Mutating a nanobody against ferrous iron transport protein A

The starting design was a nanobody of 120 residues, modelled with all three of its binding loops (CDR1, CDR2 and CDR3) resting on the strands and loops of ferrous iron transport protein A from Streptomyces. Every structure and every effect on binding described here was computed, not measured.

Target: MEPVRKKDIHMTIRYYLSFSMDPLMPREGEGDFNFFALGDGEINSTGGTVVRLDPGQQGSLDVCTSDTRYVRRLEVAELTPGTQLCVVNKGNVGLIEIRALPDPKAPSSYLTFDATIWRQAIRSQ

Starting nanobody: QVQLQESGGGLVQPGGSLRLSCTASESLYKRALMGWYRQISGKERELVARISVGFLWTDYSDSVKGRFTITRDNTKNTVYLQMNSLKRGDTAVYYCNAMTYEDYEFVDIWGQGTQVTVSS

The two are predicted to dock like this:
């Protein structure tokens, strides 16, 4: 199974990434990987799950489909550059690697990340 | 009041000003997007303004841009709506809102509302 990859995605508050759309680019709204202006900033997946991998743990399709530590949401404050996240939504699996965190004091704040997406990967071992 | 307490409404002449306040419980404030909606008699509730408590981000309806300003005081878990250059069309019940994300969907929590009446 060949993943779709995109590096250096910049996503601002109220934007989301859809794992099934081409091109992979943030859009205003909600979907597979969301950045919301709730509290101190929140990452979630509408109808899906998120896992924050351990420091130094390398994500993969196998890791993201076997990890049981999933949560409904994460606060941006819990992330650091280099953090890897697994996002599972409607059969799609996304590996997100955080490159930069939004600056709460900046007029325009971006979550910057790389994405690797395995589309319709559930049950494709 | 349980989760949101509003104050500051009243009667004012056209061109006047009012300031609304809304205080949330700490646990709600820390996880919510805070804002104000209004309901003009005979119409559906509409967005007025909302504010991130963690970032420099605000959102205003077009009808109030330049006249209304939303601000926050995170030490008091309170947001404020400064309403200037009020017009008769601003007459409405104003509701504080806290939007959270619960059980894979957005949830709105509402204040009881405060009447703002612009009349000469």
């Amino acid at each position: 199974m060949e993943p779709v990859r995109k590096k250096d995605i910049h996503m601002t508050i109220r934007y989301y990434l859809s794992f099934s759309m081409d091109p992979l680019m943030p859009r205003e709204g909600e979907g597979d990987f969301n950045f919301f202006a709730l509290g101190d900033g929140e990452i979630n997946s509408t109808g899906g799950t998120v896992v924050r991998l351990d420091p130094g743990q390398q994500g993969s399709l196998d890791v993201c489909t076997s990890d049981t530590r999933y949560v409904r949401r994460l606060e941006v404050a819990e992330l650091t550059p280099g953090t890897q996240l697994c996002v599972v939504n409607k059969g799609n699996v996304g590996l997100i690697e955080i490159r930069a965190l939004p600056d709460p004091k900046a007029p325009s704040s971006y979550l910057t990340f790389d994405a690797t997406i395995w589309r319709q990967a559930i049950r494709s071992q | 009041q349980v989760q949101l307490q509003e104050s500051g409404g009243g009667l004012v002449q056209p061109g006047g000003s009012l300031r609304l306040s809304c205080t949330a419980s700490e646990s709600l404030y820390k996880r919510a997007l805070m804002g104000w909606y209004r309901q003009i008699s005979g119409k559906e509730r509409e967005l007025v303004a909302r504010i991130s408590v963690g970032f420099l981000w605000t959102d205003y309806s077009d009808s109030v841009k330049g006249r209304f300003t939303i601000t926050r005081d995170n030490t008091k878990n309170t947001v404020y709506l400064q309403m200037n250059s009020l017009k008769r069309g601003d007459t409405a019940v104003y509701y504080c809102n806290a939007m959270t994300y619960e059980d894979y969907e957005f949830v709105d929590i509402w204040g009881q509302g405060t009447q703002v009446t612009v009349s000469s």

Residues are numbered sequentially along each chain, without an antibody scheme. The binder's Ala32 and Gly54 made backbone hydrogen bonds to target Gly39. In CDR2, Phe55 and Trp57 both lay against target Ile13. In CDR3, Tyr101 rested on target Asn44, Asp103 formed a salt bridge with target Arg72, and Phe106 covered target Glu30 and Phe36. Each round mutated the best design so far, called the working design, and was compared with it.

In round 1, under the mutation of alanine 32 to isoleucine, predicted binding was worse. This CDR1 alanine had bonded to target Gly39 through its backbone, and the mutant could not be placed reliably. So close an approach of two backbones probably left little room for a branched side chain.

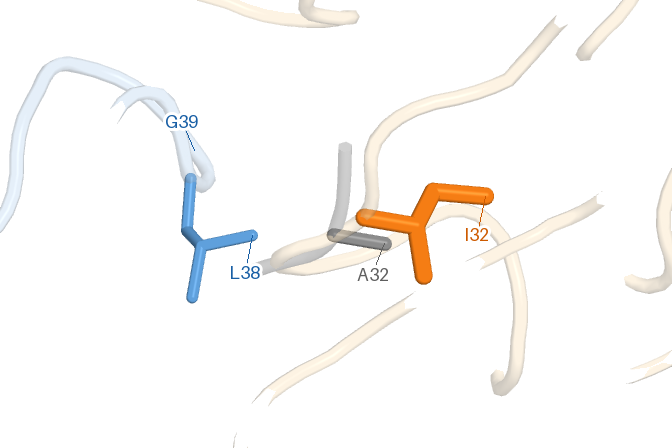
Alanine 32 to isoleucine, with the old side chain gray, the new one orange, and target Leu38 and Gly39 blue. In every panel, a dashed line is a polar contact in that particular model; the description keeps to bonds found in a majority of the models.

Leucine 33 to histidine, applied in round 2, yielded a far looser binder in the prediction. Leu33, in CDR1, had only grazed target Ala37 and Leu38, yet the histidine version found no convincing fit. A polar ring may have been unwelcome beside those nonpolar residues.

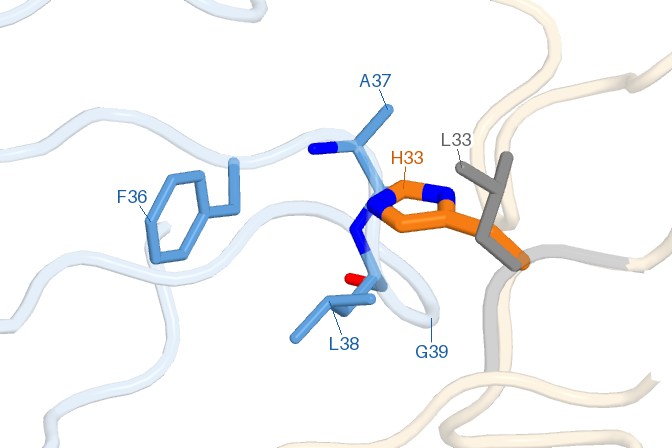
Leucine 33 to histidine, overlaid on the earlier pose beside target Phe36, Ala37, Leu38 and Gly39.

Round 3 combined lysine 30 to asparagine with tryptophan 57 to phenylalanine, and as I read the prediction, the pair was a loss for binding. Lys30 in CDR1 had brushed target Gly39 and Asp40, while Trp57 had covered target Ile13, Arg14 and Ala37. The mutant's position was uncertain. Shrinking the ring seemed the likelier cause, but neither mutation was tried alone.

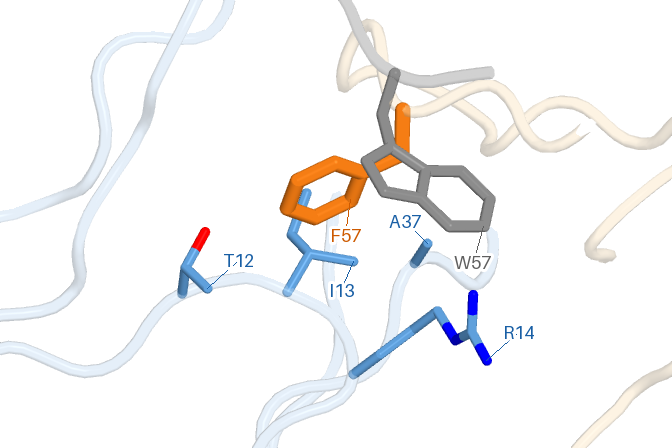
Tryptophan 57 to phenylalanine, overlaid on the earlier pose beside target Ile13, Arg14 and Ala37.

Once tyrosine 101 to phenylalanine was introduced in round 4, the modelled interaction strengthened. The hydrogen bond to the backbone of target Ser45 disappeared, but the ring kept target Asn44 and added Thr46. Elsewhere, binder Leu56 gained a backbone hydrogen bond to target Pro104, and binder Met99 and Phe106 settled against target Phe36 and Leu38, respectively. Removing the hydroxyl perhaps let the ring seat better. This became the working design.

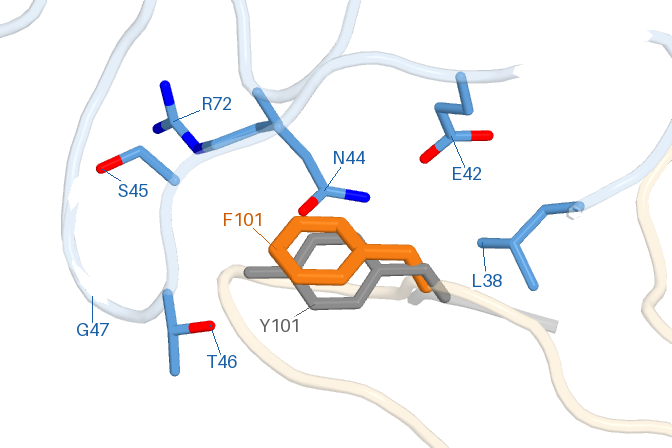
Tyrosine 101 to phenylalanine, near target Asn44, Ser45 and Thr46.

Under leucine 33 to glycine, in round 5, computed binding was far worse. The leucine had lightly touched the target from Phe36 to Gly39, and without it no dependable complex emerged. Glycine may have left a cavity or loosened CDR1.

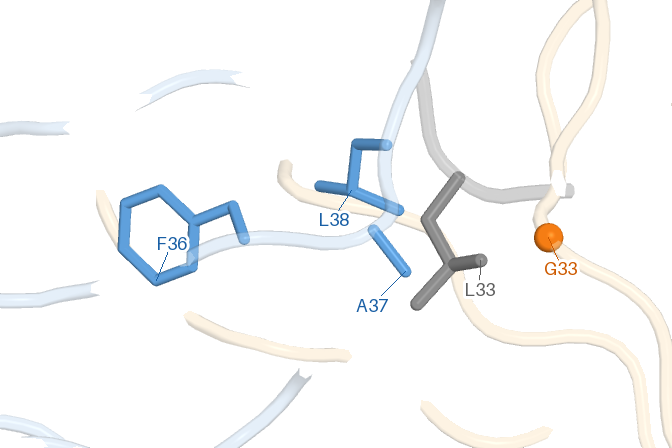
Leucine 33 to glycine, near target Phe36, Ala37 and Leu38.

Leucine 56 to alanine, applied in round 6, yielded a binder predicted to be about equivalent to the working design. This CDR2 position kept its backbone bond to target Pro104 and its contact with target Lys105, so neither seemed to need a long side chain. Binder Tyr104 picked up target Thr49, while binder Phe55 lost target Ser109. The working design kept its leucine.

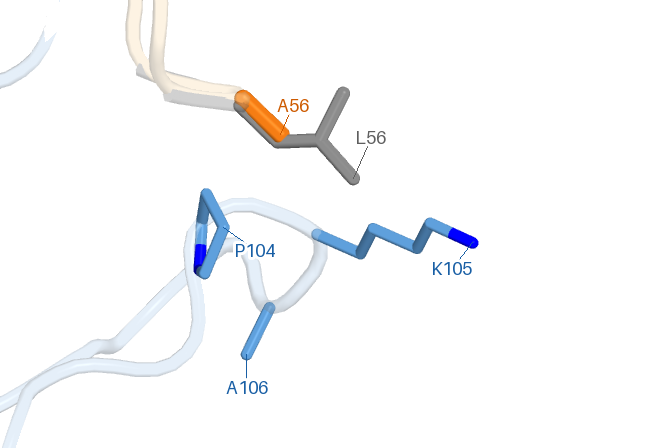
Leucine 56 to alanine, near target Pro104, Lys105 and Ala106.

Round 7 changed leucine 33 to alanine, which I took to be a large loss for predicted binding. The light contacts with target Phe36 through Gly39 gave way to an unresolved placement. Since alanine is less flexible than glycine, the two results together pointed toward missing nonpolar bulk.

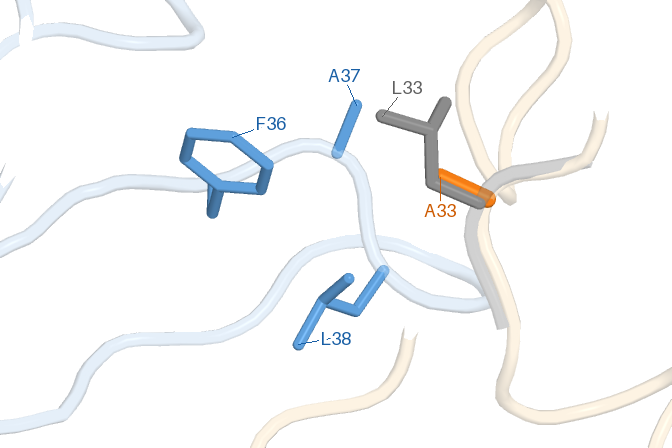
Leucine 33 to alanine, overlaid on the earlier pose beside target Phe36, Ala37 and Leu38.

Once phenylalanine 101 to isoleucine was introduced in round 8, the computed interaction weakened sharply. The ring had lain on target Asn44 and Thr46, whereas the mutant had no trustworthy arrangement. Hydrophobicity alone was apparently insufficient, and the flat shape or reach of the ring probably mattered.

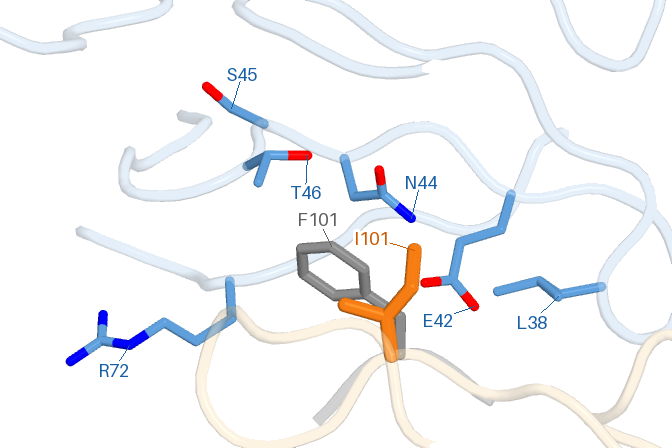
Phenylalanine 101 to isoleucine, overlaid on the earlier pose beside target Asn44, Ser45 and Thr46.

In round 9, under phenylalanine 55 to arginine together with phenylalanine 101 to asparagine, expected binding was far worse. Phe55 had nestled among target residues including Ile13, Phe35, Pro102 and Pro104, and Phe101 had covered target Asn44 and Thr46. The double mutant could not be positioned with confidence. Polar side chains plausibly spoiled that packing, although the blame could not be divided.

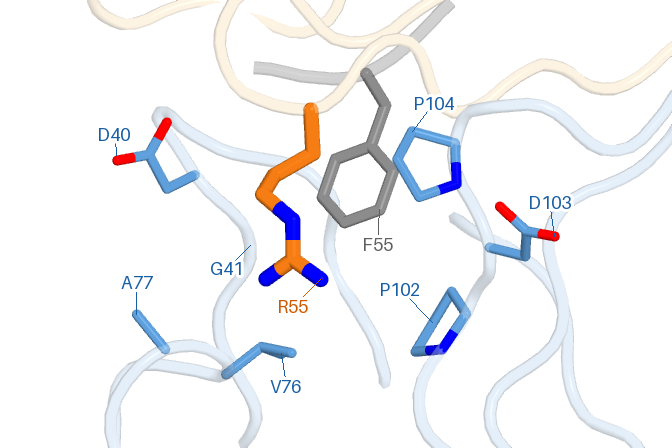
Phenylalanine 55 to arginine, near target Asp40, Gly41, Pro102 and Pro104.

Phenylalanine 55 to leucine and tyrosine 104 to glycine, applied together in round 10, yielded a binder predicted to be tighter. Leu55 retained target Ile13, Phe35, Asp40, Gly41 and Pro104 but released target Pro102, Asp103 and Ser109. In CDR3, Gly104 kept the backbone hydrogen bond to target Gly47 while losing the tyrosine's packing against target Gly47, Gly48 and Arg72. Binder Leu56 reached target Pro107, and binder Trp57 regained target Ala37. Smaller side chains may have let the loops settle, but neither mutation could be credited alone. Both were carried forward.

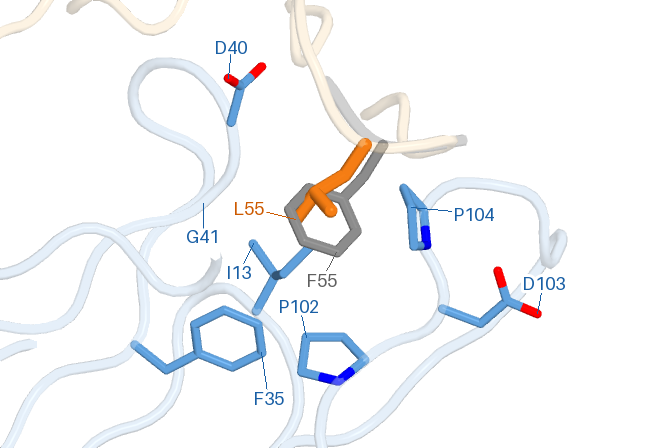
Phenylalanine 55 to leucine, near target Ile13, Phe35, Asp40, Gly41 and Pro104.

Round 11 changed aspartate 103 to asparagine, to my eye a large loss for modelled binding. The binder's Asp103 by then only skimmed target Arg72, yet its neutral counterpart left the complex poorly defined. That faint contact did not explain so large an effect, though charge attraction can act without close packing.

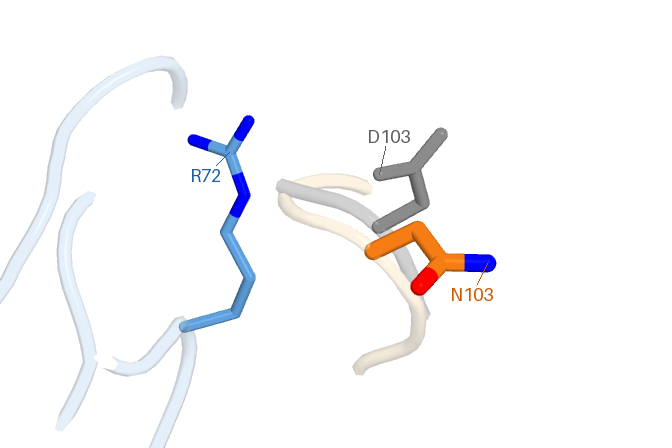
Aspartate 103 to asparagine, overlaid on the earlier pose beside target Arg72.

Once serine 52 to glycine was introduced in round 12, the predicted interaction weakened greatly. Ser52 in CDR2 had made only glancing contact with target Ala37 and Gly39, and the mutant lacked a reliable placement. The serine may have helped hold its loop in shape.

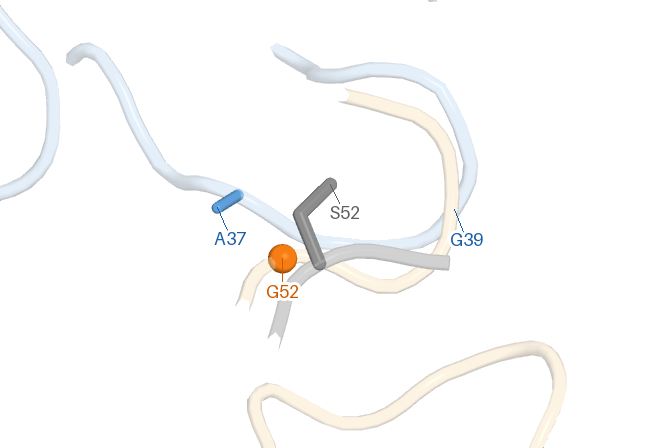
Serine 52 to glycine, near target Ala37 and Gly39.

Under leucine 56 to alanine, tried again in round 13, computed binding was better. Alanine kept the backbone bond to target Pro104 and the contact with target Lys105, while shedding target Ala106 and Pro107. Those losses did not obviously explain a gain. The mutation had been neutral before Leu55 and Gly104 entered the binder, so its value appeared to depend on that background. Ala56 joined the working design.

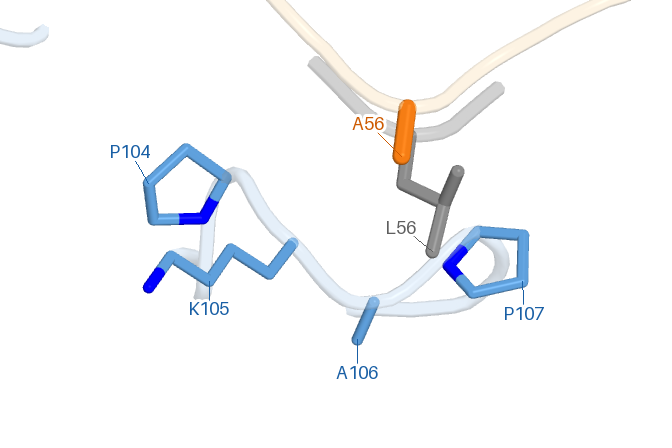
Leucine 56 to alanine, near target Pro104, Lys105, Ala106 and Pro107.

Threonine 100 to serine and phenylalanine 101 to aspartate, applied together in round 14, yielded a binder expected to be far looser. In CDR3, Thr100 had scarcely met target Leu38, while Phe101 had lain on target Asn44 and Thr46. No credible fit remained. Losing the ring was the likely cause, in keeping with round 8, although the serine could have contributed.

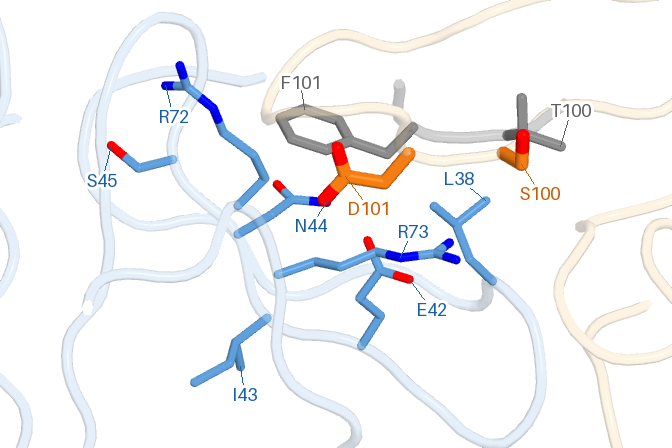
Threonine 100 to serine and phenylalanine 101 to aspartate, overlaid on the earlier pose beside target Leu38, Glu42 and Asn44.

Round 15 changed glutamate 105 to lysine, which I saw as a non-event for predicted binding. Neither side chain at this CDR3 position made lasting contact with the target, which probably explained why a charge reversal was tolerated. The mutation was not kept.

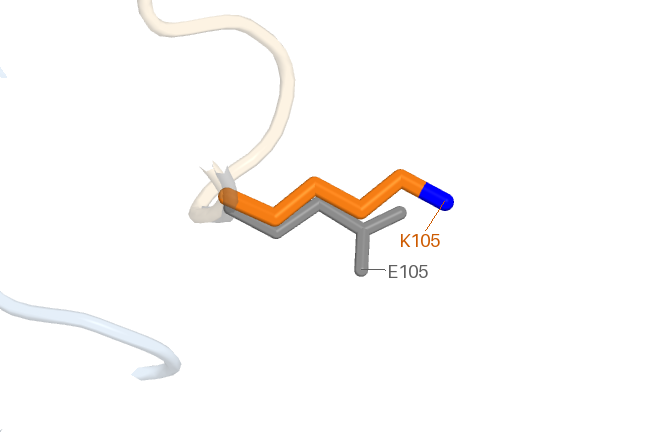
Glutamate 105 to lysine, with no target residue close enough to be drawn.

Once leucine 33 to glycine was introduced again in round 16, the modelled interaction weakened severely. Leu33 by then sat against target Phe36, Ala37 and Leu38, and removing its side chain again left the binder's position in doubt. That nonpolar patch seemed to need a nonpolar partner.

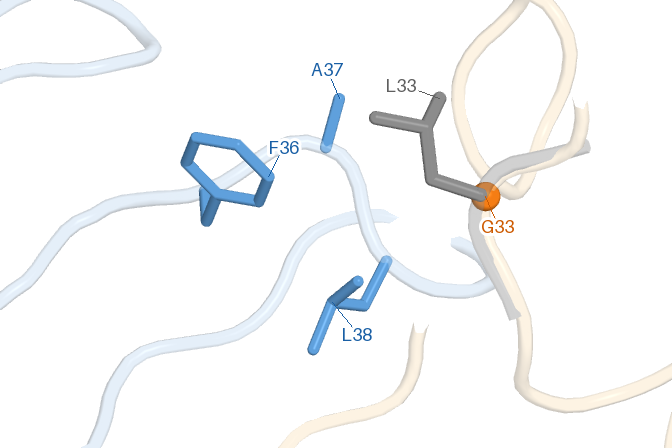
Leucine 33 to glycine, overlaid on the earlier pose beside target Phe36, Ala37 and Leu38.

The best design overall came from round 13 and was predicted to bind far better than the start, with a confidently modelled interface. It carried tyrosine 101 to phenylalanine, phenylalanine 55 to leucine, tyrosine 104 to glycine and leucine 56 to alanine.

Final nanobody: QVQLQESGGGLVQPGGSLRLSCTASESLYKRALMGWYRQISGKERELVARISVGLAWTDYSDSVKGRFTITRDNTKNTVYLQMNSLKRGDTAVYYCNAMTFEDGEFVDIWGQGTQVTVSS

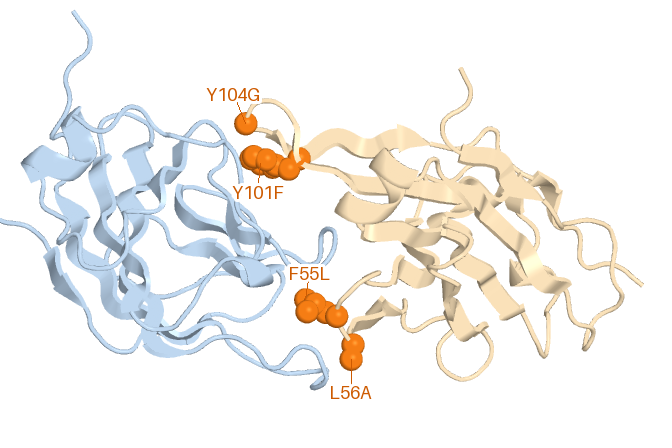
The whole final complex, with the target pale blue, the binder pale orange and the side chains that differ from the start as orange spheres.

For this target, the predictions favored nonpolar cover over its Phe36, Ala37 and Leu38, supplied by binder Leu33, Trp57, Met99 and Phe106. They preferred a plain aromatic ring at binder position 101, lying on target Asn44 and Thr46. They also favored leucine at binder position 55 in combination with small residues at 56 and 104, whose backbones bonded to target Pro104 and Gly47.

Around target Gly39, the favored design kept the compact hydrogen-bonding residues Ala32, Ser52 and Gly54. It also offered acidic side chains to the target's arginines, with binder Asp59 in a salt bridge to Arg14 and binder Asp103 near Arg72. In the binder, the predictions argued against adding bulk at 32, putting a small or polar residue at 33, removing the side chain at 52, giving up the ring at 101 and neutralizing the charge at 103.